Q: The target is a MORN repeat protein from Leptospira.

Target sequence: MNGKGKAEYYSGCFYEGNFVNGYYDGYGVDICPKENEKESIRKYKFEGYWIQGAANGPGTKTTASGKQFSGIWEDDKLCLKGNCKDGFGTRVFVHHDKIFTGNWTDGYLNGFGVETDSEGNVVYKGEFKNTHYHGKGTLYKNGKVFQRGEWAEGHFLDPEYRKWYEGNKKLMKEVEKRVIEEGIGVPP

Starting minibinder: MKPSTKEEYRAAMLAEMERLGVEDNPAARRLYIEGQVDAADDELELRRERLRRRAAFSKDLKRVTE

Here is the predicted structure of the unmutated complex.
């Protein structure tokens, strides 16, 4: 499939625009008009340029709430402000509605940062390590403190969990290596 | 290679914890697994979206009109 066309999906999402070898490539509009939580489908729209199925070049993302983010996209990512490679900046993504502001090192958020939703509501304030909640931080729900304290690898460290993890830390590193890095037990 | 699901990653992690003799604490194991899967969640979601953007290969494709 090459040239201008329309792809319609059973999910209710659709794309209209240019294709190269069946990929979104060139100018096109991608729309998911309704949320589907079972399928992990967000309501969203992206209008702009694509290279081999990734948002690349000028474009505008519209979130479920109607918030828009425009600019030059690179591999499904937009640096909305500042320096999102090696410095202080704000990053937005095509594939989710999380917004991260803080210090970036080699493209990952490290140190103090803030995560908001697309409306600017704070979801987390605190330390990050490679874009995961880490160290001291506060998670918010509905504008109120939900969990405040120590975090590791995205998890809130309650006393029982911390005790378990420290007691099994060596084995858990092996689990991570085998499953996450090497794919052991995950279908090929 | 078809994309692996969150459930497949969770099952693999649990099986590996059992094989290695990680202390059996269901609540702690669940929190750890959920955190690792959540850390991979953006990558899995991105991979699934990228597969959809390859319309010729998407299993969710209903119709193409040129």
């Amino acid at each position: 499939m090459n040239g201008k066309g329309k792809a319609e999906y059973y999910s209710g999402c659709f794309y209209e625009g240019n294709f190269v070898n069946g990929y979104y490539d060139g100018y096109g509009v991608d729309i998911c008009p309704k949320e589907n939580e079972k399928e992990s489908i967000r309501k969203y729209k992206f209008e702009g340029y694509w290279i081999q199925g990734a948002a690349n070049g000028p474009g505008t993302k519209t979130t479920a709430s109607g918030k828009q983010f425009s600019g030059i996209w690179e591999d499904d990512k937009l640096c909305l402000k500042g320096n999102c490679k090696d410095g202080f900046g704000t990053r937005v993504f095509v594939h989710h509605d999380k917004i991260f502001t803080g210090n970036w090192t080699d493209g990952y958020l490290n140190g103090f940062g803030v995560e908001t939703d697309s409306e600017g509501n704070v979801v987390y304030k605190g330390e990050f390590k490679n874009t995961h909640y880490h160290g001291k931080g506060t998670l918010y729900k509905n504008g109120k403190v939900f969990q405040r304290g120590e975090w590791a690898e995205g998890h809130f460290l309650d006393p029982e969990y911390r005790k378990w993890y420290e007691g099994n830390k060596k084995l858990m590193k092996e689990v991570e290596k085998r499953v996450i890095e090497e794919g052991i037990g995950v279908p090929p | 290679m078809k994309p692996s699901t969150k459930e497949e990653y969770r099952a693999a992690m649990l099986a590996e914890m059992e094989r290695l003799g990680v202390e059996d604490n269901p609540a702690a194991r669940r929190l750890y697994i959920e955190g690792q899967v959540d850390a991979a969640d953006d990558e899995l979601e991105l991979r699934r979206e990228r597969l959809r953007r390859r319309a010729a290969f998407s299993k969710d494709l209903k119709r193409v009109t040129e």

All structures and outcomes here are computed, with no experimental confirmation.

The first round makes M17->Y, N25->L and R50->P in the binder. M17 touches target M172 and V175, N25 meets target E160 and W164, and R50 forms salt bridges with target D75 and D76. Do these mutations weaken or strengthen binding?

A: They weaken predicted binding, and the variant has no reliable placement. Proline removes a positive charge and may disrupt the second helix, though the other mutations could contribute.

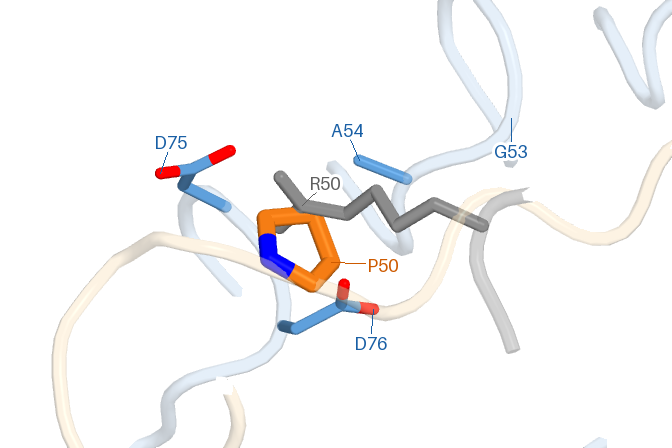
R50->P overlaid on the earlier pose near target D75 and D76, with the old side chain gray, the new one orange and target residues blue. Throughout, dashed lines are the polar contacts of just the one model drawn; the description keeps to bonds found in a majority of the models.

Q: Binder S4 and E8 contact target P187, while E16 pairs with target R178. Is binding diminished with S4->T, E8->I and E16->D?

A: Yes, predicted binding is diminished, and the pose is uncertain. The shorter aspartate may reach the target helix less well.

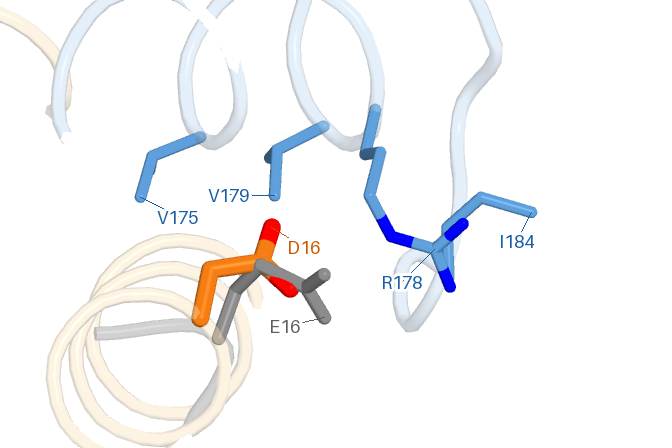
E16->D overlaid on the earlier pose, near target V175, R178 and V179.

Q: Next come Y9->N, G21->P and R52->I. Binder Y9 rests on target I180 and V186, G21 grazes target L171, and R52 engages target Y9, Y24 and D30. Would I regret ordering this?

A: Probably; predicted binding gets worse, with no dependable pose. Isoleucine cannot reproduce arginine's salt bridge to target D30, which is one plausible cost.

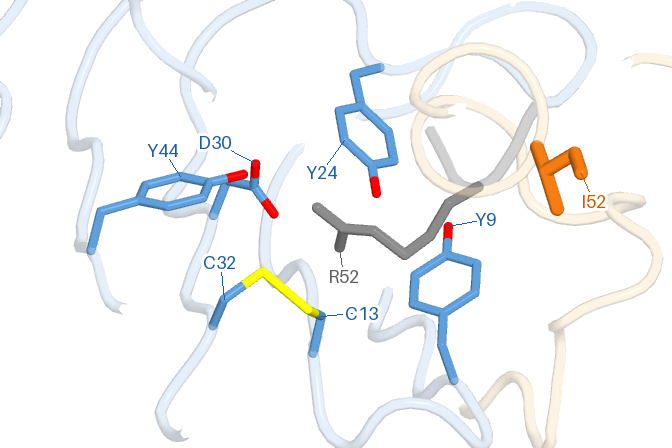
R52->I near target Y9, Y24 and D30.

Q: Binder Y32 nestles among target Y161, W164, Y165 and M172 and hydrogen-bonds to E176. Binder E45 pairs with target R42, and K62 lies along target E8 to Y10. Do Y32->V, E45->N and K62->F leave binding unchanged?

A: No, modelled binding goes down, and the new contacts are unresolved. Valine is probably too small to fill tyrosine's aromatic pocket.

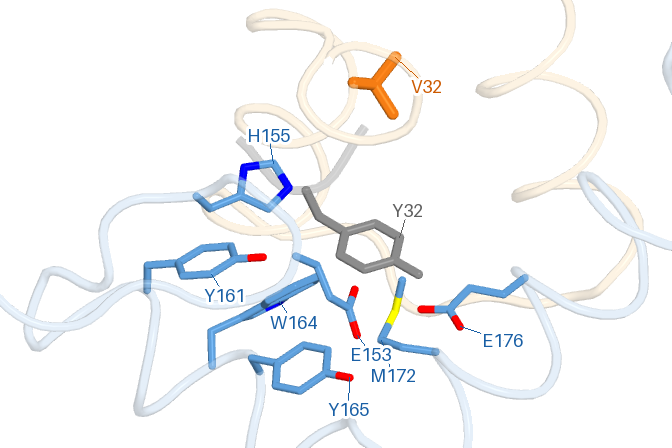
Y32->V overlaid on the earlier pose, among target Y161, W164 and Y165.

Q: Binder K6 has no stable partner, E23's backbone bonds to target W164 and N168, and Q36 meets target E153 and E176. Do K6->R, E23->D and Q36->M weaken or strengthen binding?

A: Neither; predicted binding is about steady, so the starting design remains the incumbent. D23 keeps the backbone bonds, which may explain the tolerance. M36 still touches target E176 but loses the hydrogen bond to E153, and R6 stays unengaged.

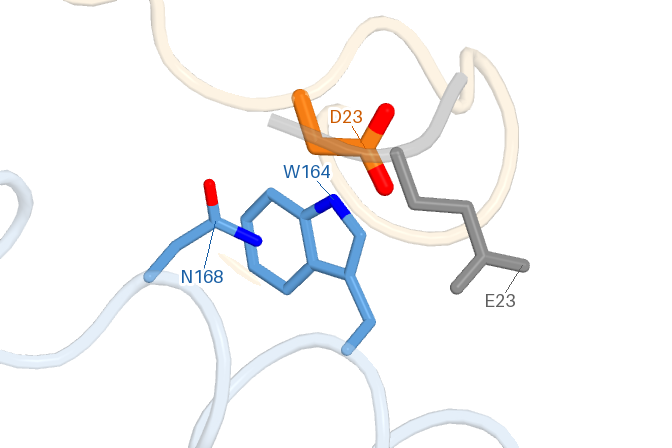
E23->D beside target W164 and N168.

Q: Is binding diminished with M17->D, E45->D and R52->M? The original residues contact target M172, R42 and D30, respectively.

A: Yes, it is predicted to fall, and no trustworthy pose emerges. Placing a charge against a hydrophobic patch while removing R52's salt bridge is likely costly.

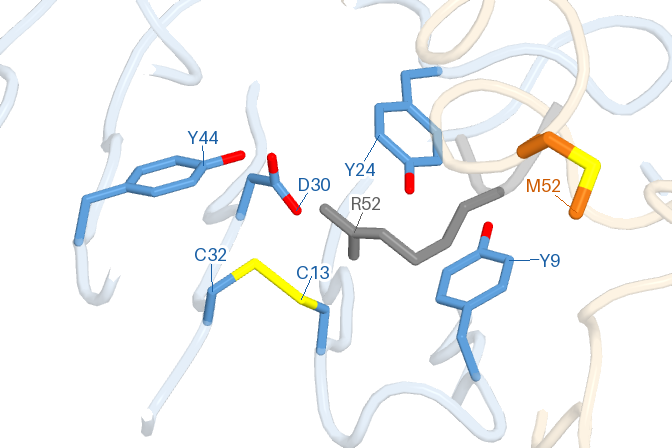
R52->M near target Y9, Y24 and D30.

Q: Would I regret ordering Q36->A, D41->E and T65->Q? Q36 hydrogen-bonds to target E153, D41 has no lasting contact, and T65 pairs backbones with target K6.

A: No, predicted binding improves greatly, and this becomes the incumbent. E41 forms a salt bridge with target K98, plausibly thanks to its extra length. A36 only brushes the target, and Q65 keeps the backbone bond. Binder K2 and P3 also settle against target V179 to E181 as contacts with P187 disappear. No single mutation can take the credit.

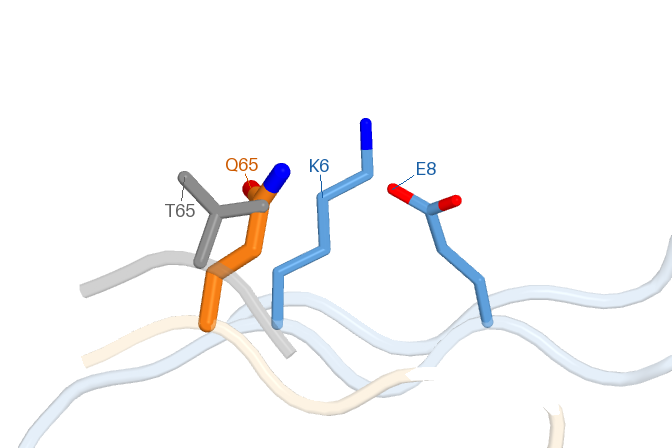
T65->Q beside target K6 and E8.

Q: In this incumbent, Y9 touches target V179 and I180, M13 touches target V175, E176 and V179, and D42 meets target H96 and K98. Do Y9->F, M13->A and D42->E leave binding unchanged?

A: No, computed binding drops sharply. F9 keeps its packing, but A13 hardly reaches the target, and E42 lies against target F93 and H96 without the K98 salt bridge. Both losses may matter.

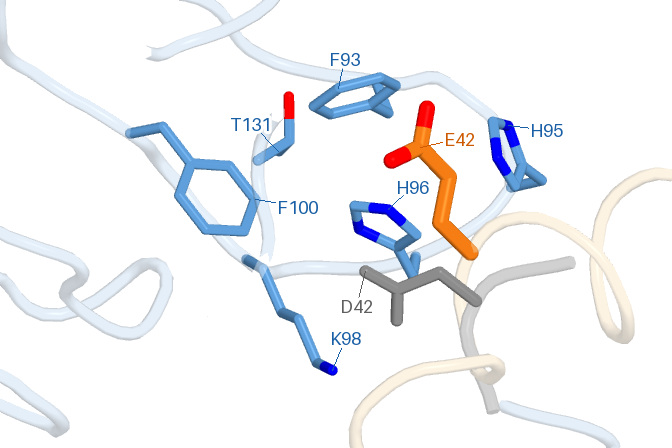
D42->E near target F93, H96 and K98.

Q: Do E16->Q, L31->F and Y32->N weaken or strengthen binding? E16 pairs with target R178, L31 touches target Y161, and Y32 fills the aromatic pocket.

A: They weaken it greatly in the prediction. Q16 trades the salt bridge for a hydrogen bond to target E182. F31 takes over much of the pocket that N32 vacates, but cannot supply tyrosine's hydrogen bond to target E176, so it may be an incomplete substitute.

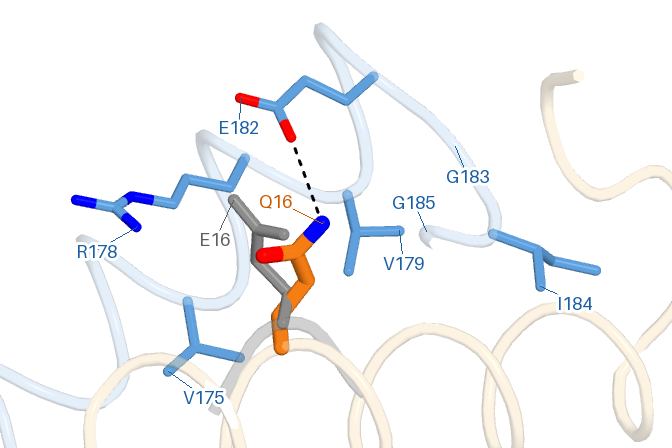
E16->Q near target R178, V179 and E182.

Q: Is binding diminished when E16->Q comes with R48->M and R53->Q? R48 grazes target S40, while R53 lies against target Y24, W50 and G53 and pairs with D76.

A: Yes, predicted binding is greatly diminished. Q16 again bonds to target E182, and M48 finds no stable partner. Q53 keeps the packing and bonds to target H95, but loses the D76 salt bridge and the bonds to Y24 and G53. Losing two charge pairs probably contributes.

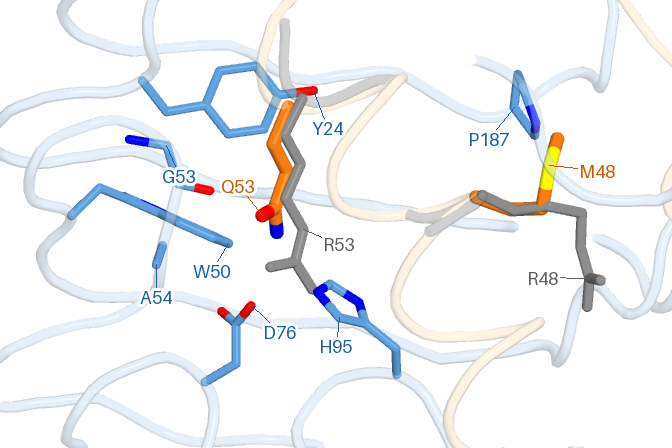
R53->Q and R48->M with target Y24, W50, D76 and H95.

Q: Would I regret ordering R53->Y, A55->L and K62->V? R53 pairs with target D76, while A55 and K62 make backbone bonds to target G22 and E8, respectively.

A: Probably; expected binding gets much worse. Y53 keeps the packing and bonds to target H95, L55 swaps its backbone bond for packing on target M1, F19 and G22, and V62 keeps its strand pairing. The added packing apparently cannot repay the lost polar contacts, which include binder D42's salt bridge.

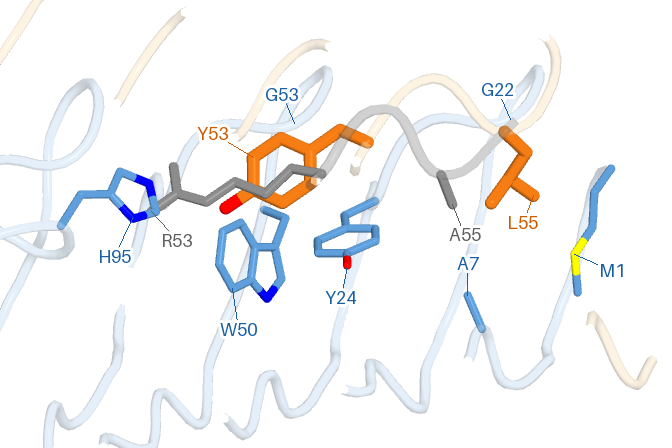
R53->Y and A55->L with target M1, G22, Y24 and W50.

Q: Do Y9->L, E23->P and D42->E leave binding unchanged? Binder Y9 touches target V179 and I180, E23 meets target W164 and N168, and D42 pairs with target K98.

A: No, predicted binding goes down. L9 loses target V179, and P23 loses the hydrogen bond to target N168. E42 keeps its salt bridge this time, so the other mutations may be responsible.

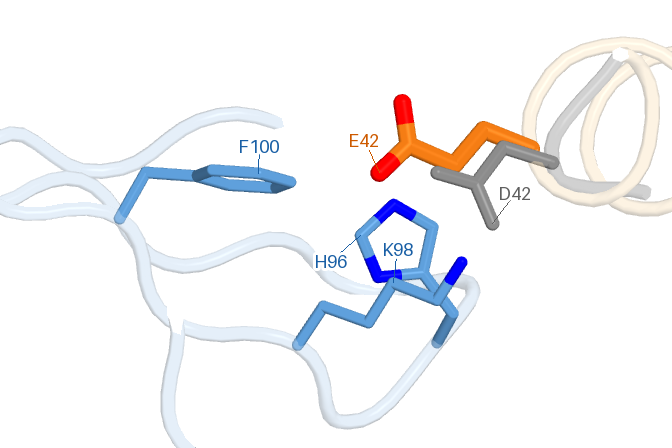
D42->E near target H96, K98 and F100.

Q: Binder P3 rests on target V179, I180 and V186, V22 on target W164, L171 and M172, and G35 skims target G154 and H155. Do P3->W, V22->L and G35->H weaken or strengthen binding?

A: They weaken modelled binding greatly. H35 gains contacts with target H155 and F156, but W3 disengages and L22 retains only target L171. The larger side chains at 3 and 22 may fit poorly.

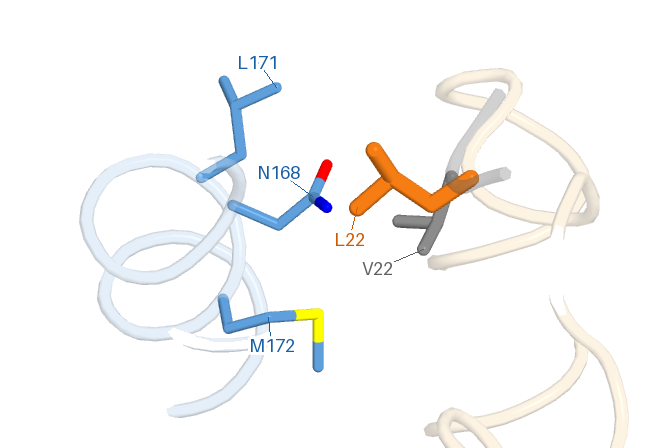
V22->L near target N168, L171 and M172, with the old binder overlaid on the new pose.

Q: Is binding diminished with M13->L, D42->E and L46->I? M13 spans target V175, E176 and V179, D42 meets target H96 and K98, and L46 touches target H95.

A: Yes, diminished in the prediction. L13 retains only target V179, E42 keeps its salt bridge without the packing, and I46 still touches target H95. Binder K2 and P3 also lose contacts, suggesting a looser fit around the first helix.

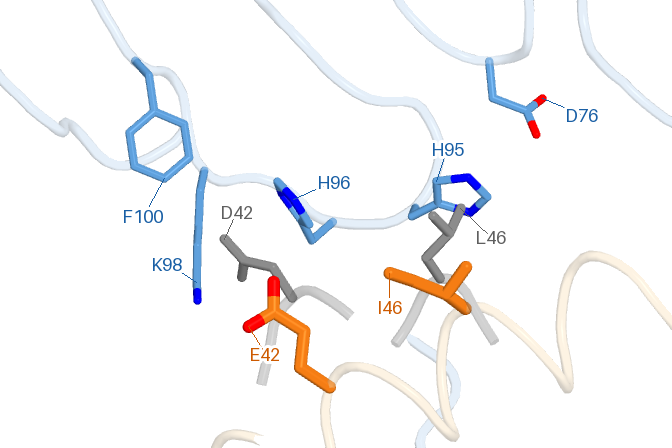
D42->E and L46->I with target H95, H96 and K98.

Q: Would I regret ordering R19->L, L20->V and G35->Y? R19 has no stable contact, L20 grazes target L171, V175 and R178, and G35 skims target G154 and H155.

A: No, predicted binding improves, making this the incumbent. Y35 lies against target H155, F156 and Y161 and hydrogen-bonds to Q147. V20 settles on target L171 and V175, L19 stays unengaged, and binder L44 gains target I180. Filling the space beside the target's rings plausibly helps, though tyrosine's share is not isolated.

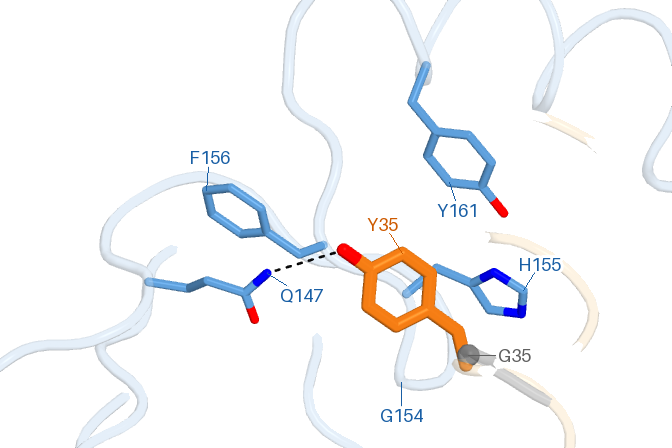
G35->Y among target Q147, H155, F156 and Y161.

Q: Binder E16 now rests on target V179 and I184, R29 touches target W164, and R53 still pairs with target D76. Do E16->D, R29->F and R53->F leave binding unchanged?

A: No, computed binding falls steeply, leaving no reliable pose. Phenylalanine, like glutamine and tyrosine at 53, lacks the charge to pair with target D76, a possible shared cause.

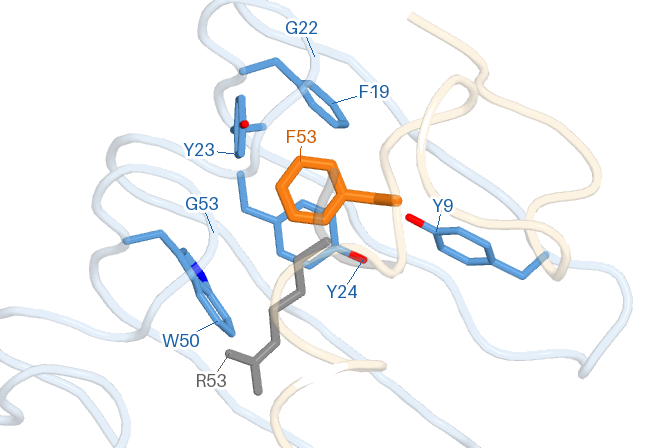
R53->F overlaid on the earlier pose, near target Y24, W50 and G53.

Q: Do E16->R, L44->E and K62->Q weaken or strengthen binding? E16 touches target V179 and I184, L44 touches target I180, and K62 follows target E8 to Y10.

A: They weaken predicted binding greatly, and the placement is uncertain. R16 may repel target R178, while E44 would put a charge against a hydrophobic side chain.

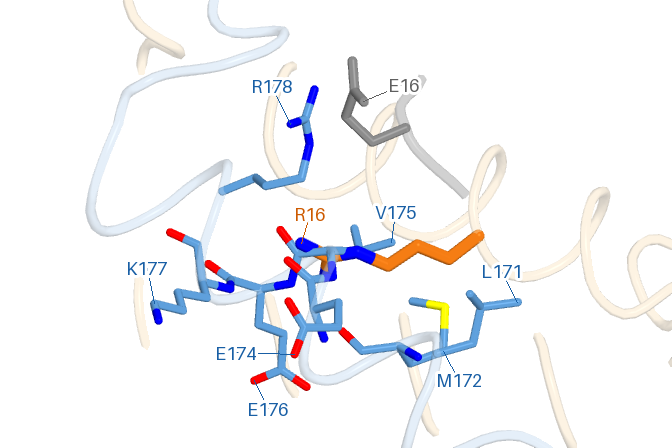
E16->R overlaid on the earlier pose, near target E174, V175 and R178.

Q: Which design comes out best overall?

A: The incumbent carrying R19->L, L20->V, G35->Y, Q36->A, D41->E and T65->Q, which is predicted to bind far better than the start.

Its sequence: MKPSTKEEYRAAMLAEMELVGVEDNPAARRLYIEYAVDAAEDELELRRERLRRRAAFSKDLKRVQE

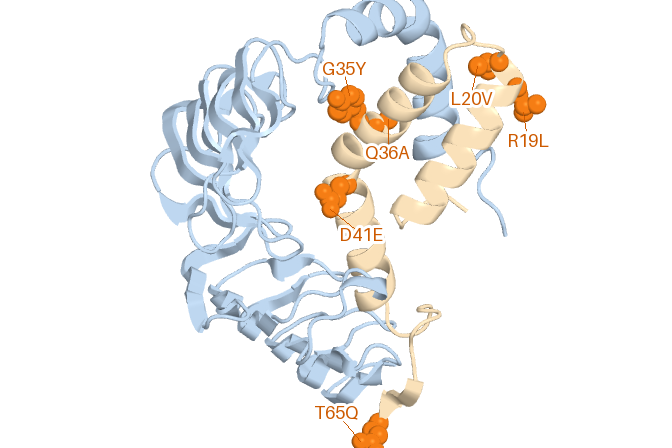
The final complex, with the target pale blue, the binder pale orange and side chains that differ from the start as orange spheres.

Q: What does this target want from a binder?

A: The predictions favor close hydrophobic packing from binder P3, Y9, M13, M17, V20, V22 and L44 along target L171 to I180. They favor tyrosines at binder 32 and 35, each combining ring packing with a hydrogen bond.

They also favor matched charges: binder E41 and D42 with target K98, E45 with target R42, and arginines at 50, 52 and 53 with the target's acidic D30, D75 and D76. The binder's tail pairs through its backbone with target K6, E8 and Y10.

Because the mutations come in groups, individual preferences remain inferences. The predictions argue against shrinking binder M13 or Y32, enlarging P3 or V22, replacing E16 or those arginines, charging hydrophobic contacts, and putting proline in the second helix.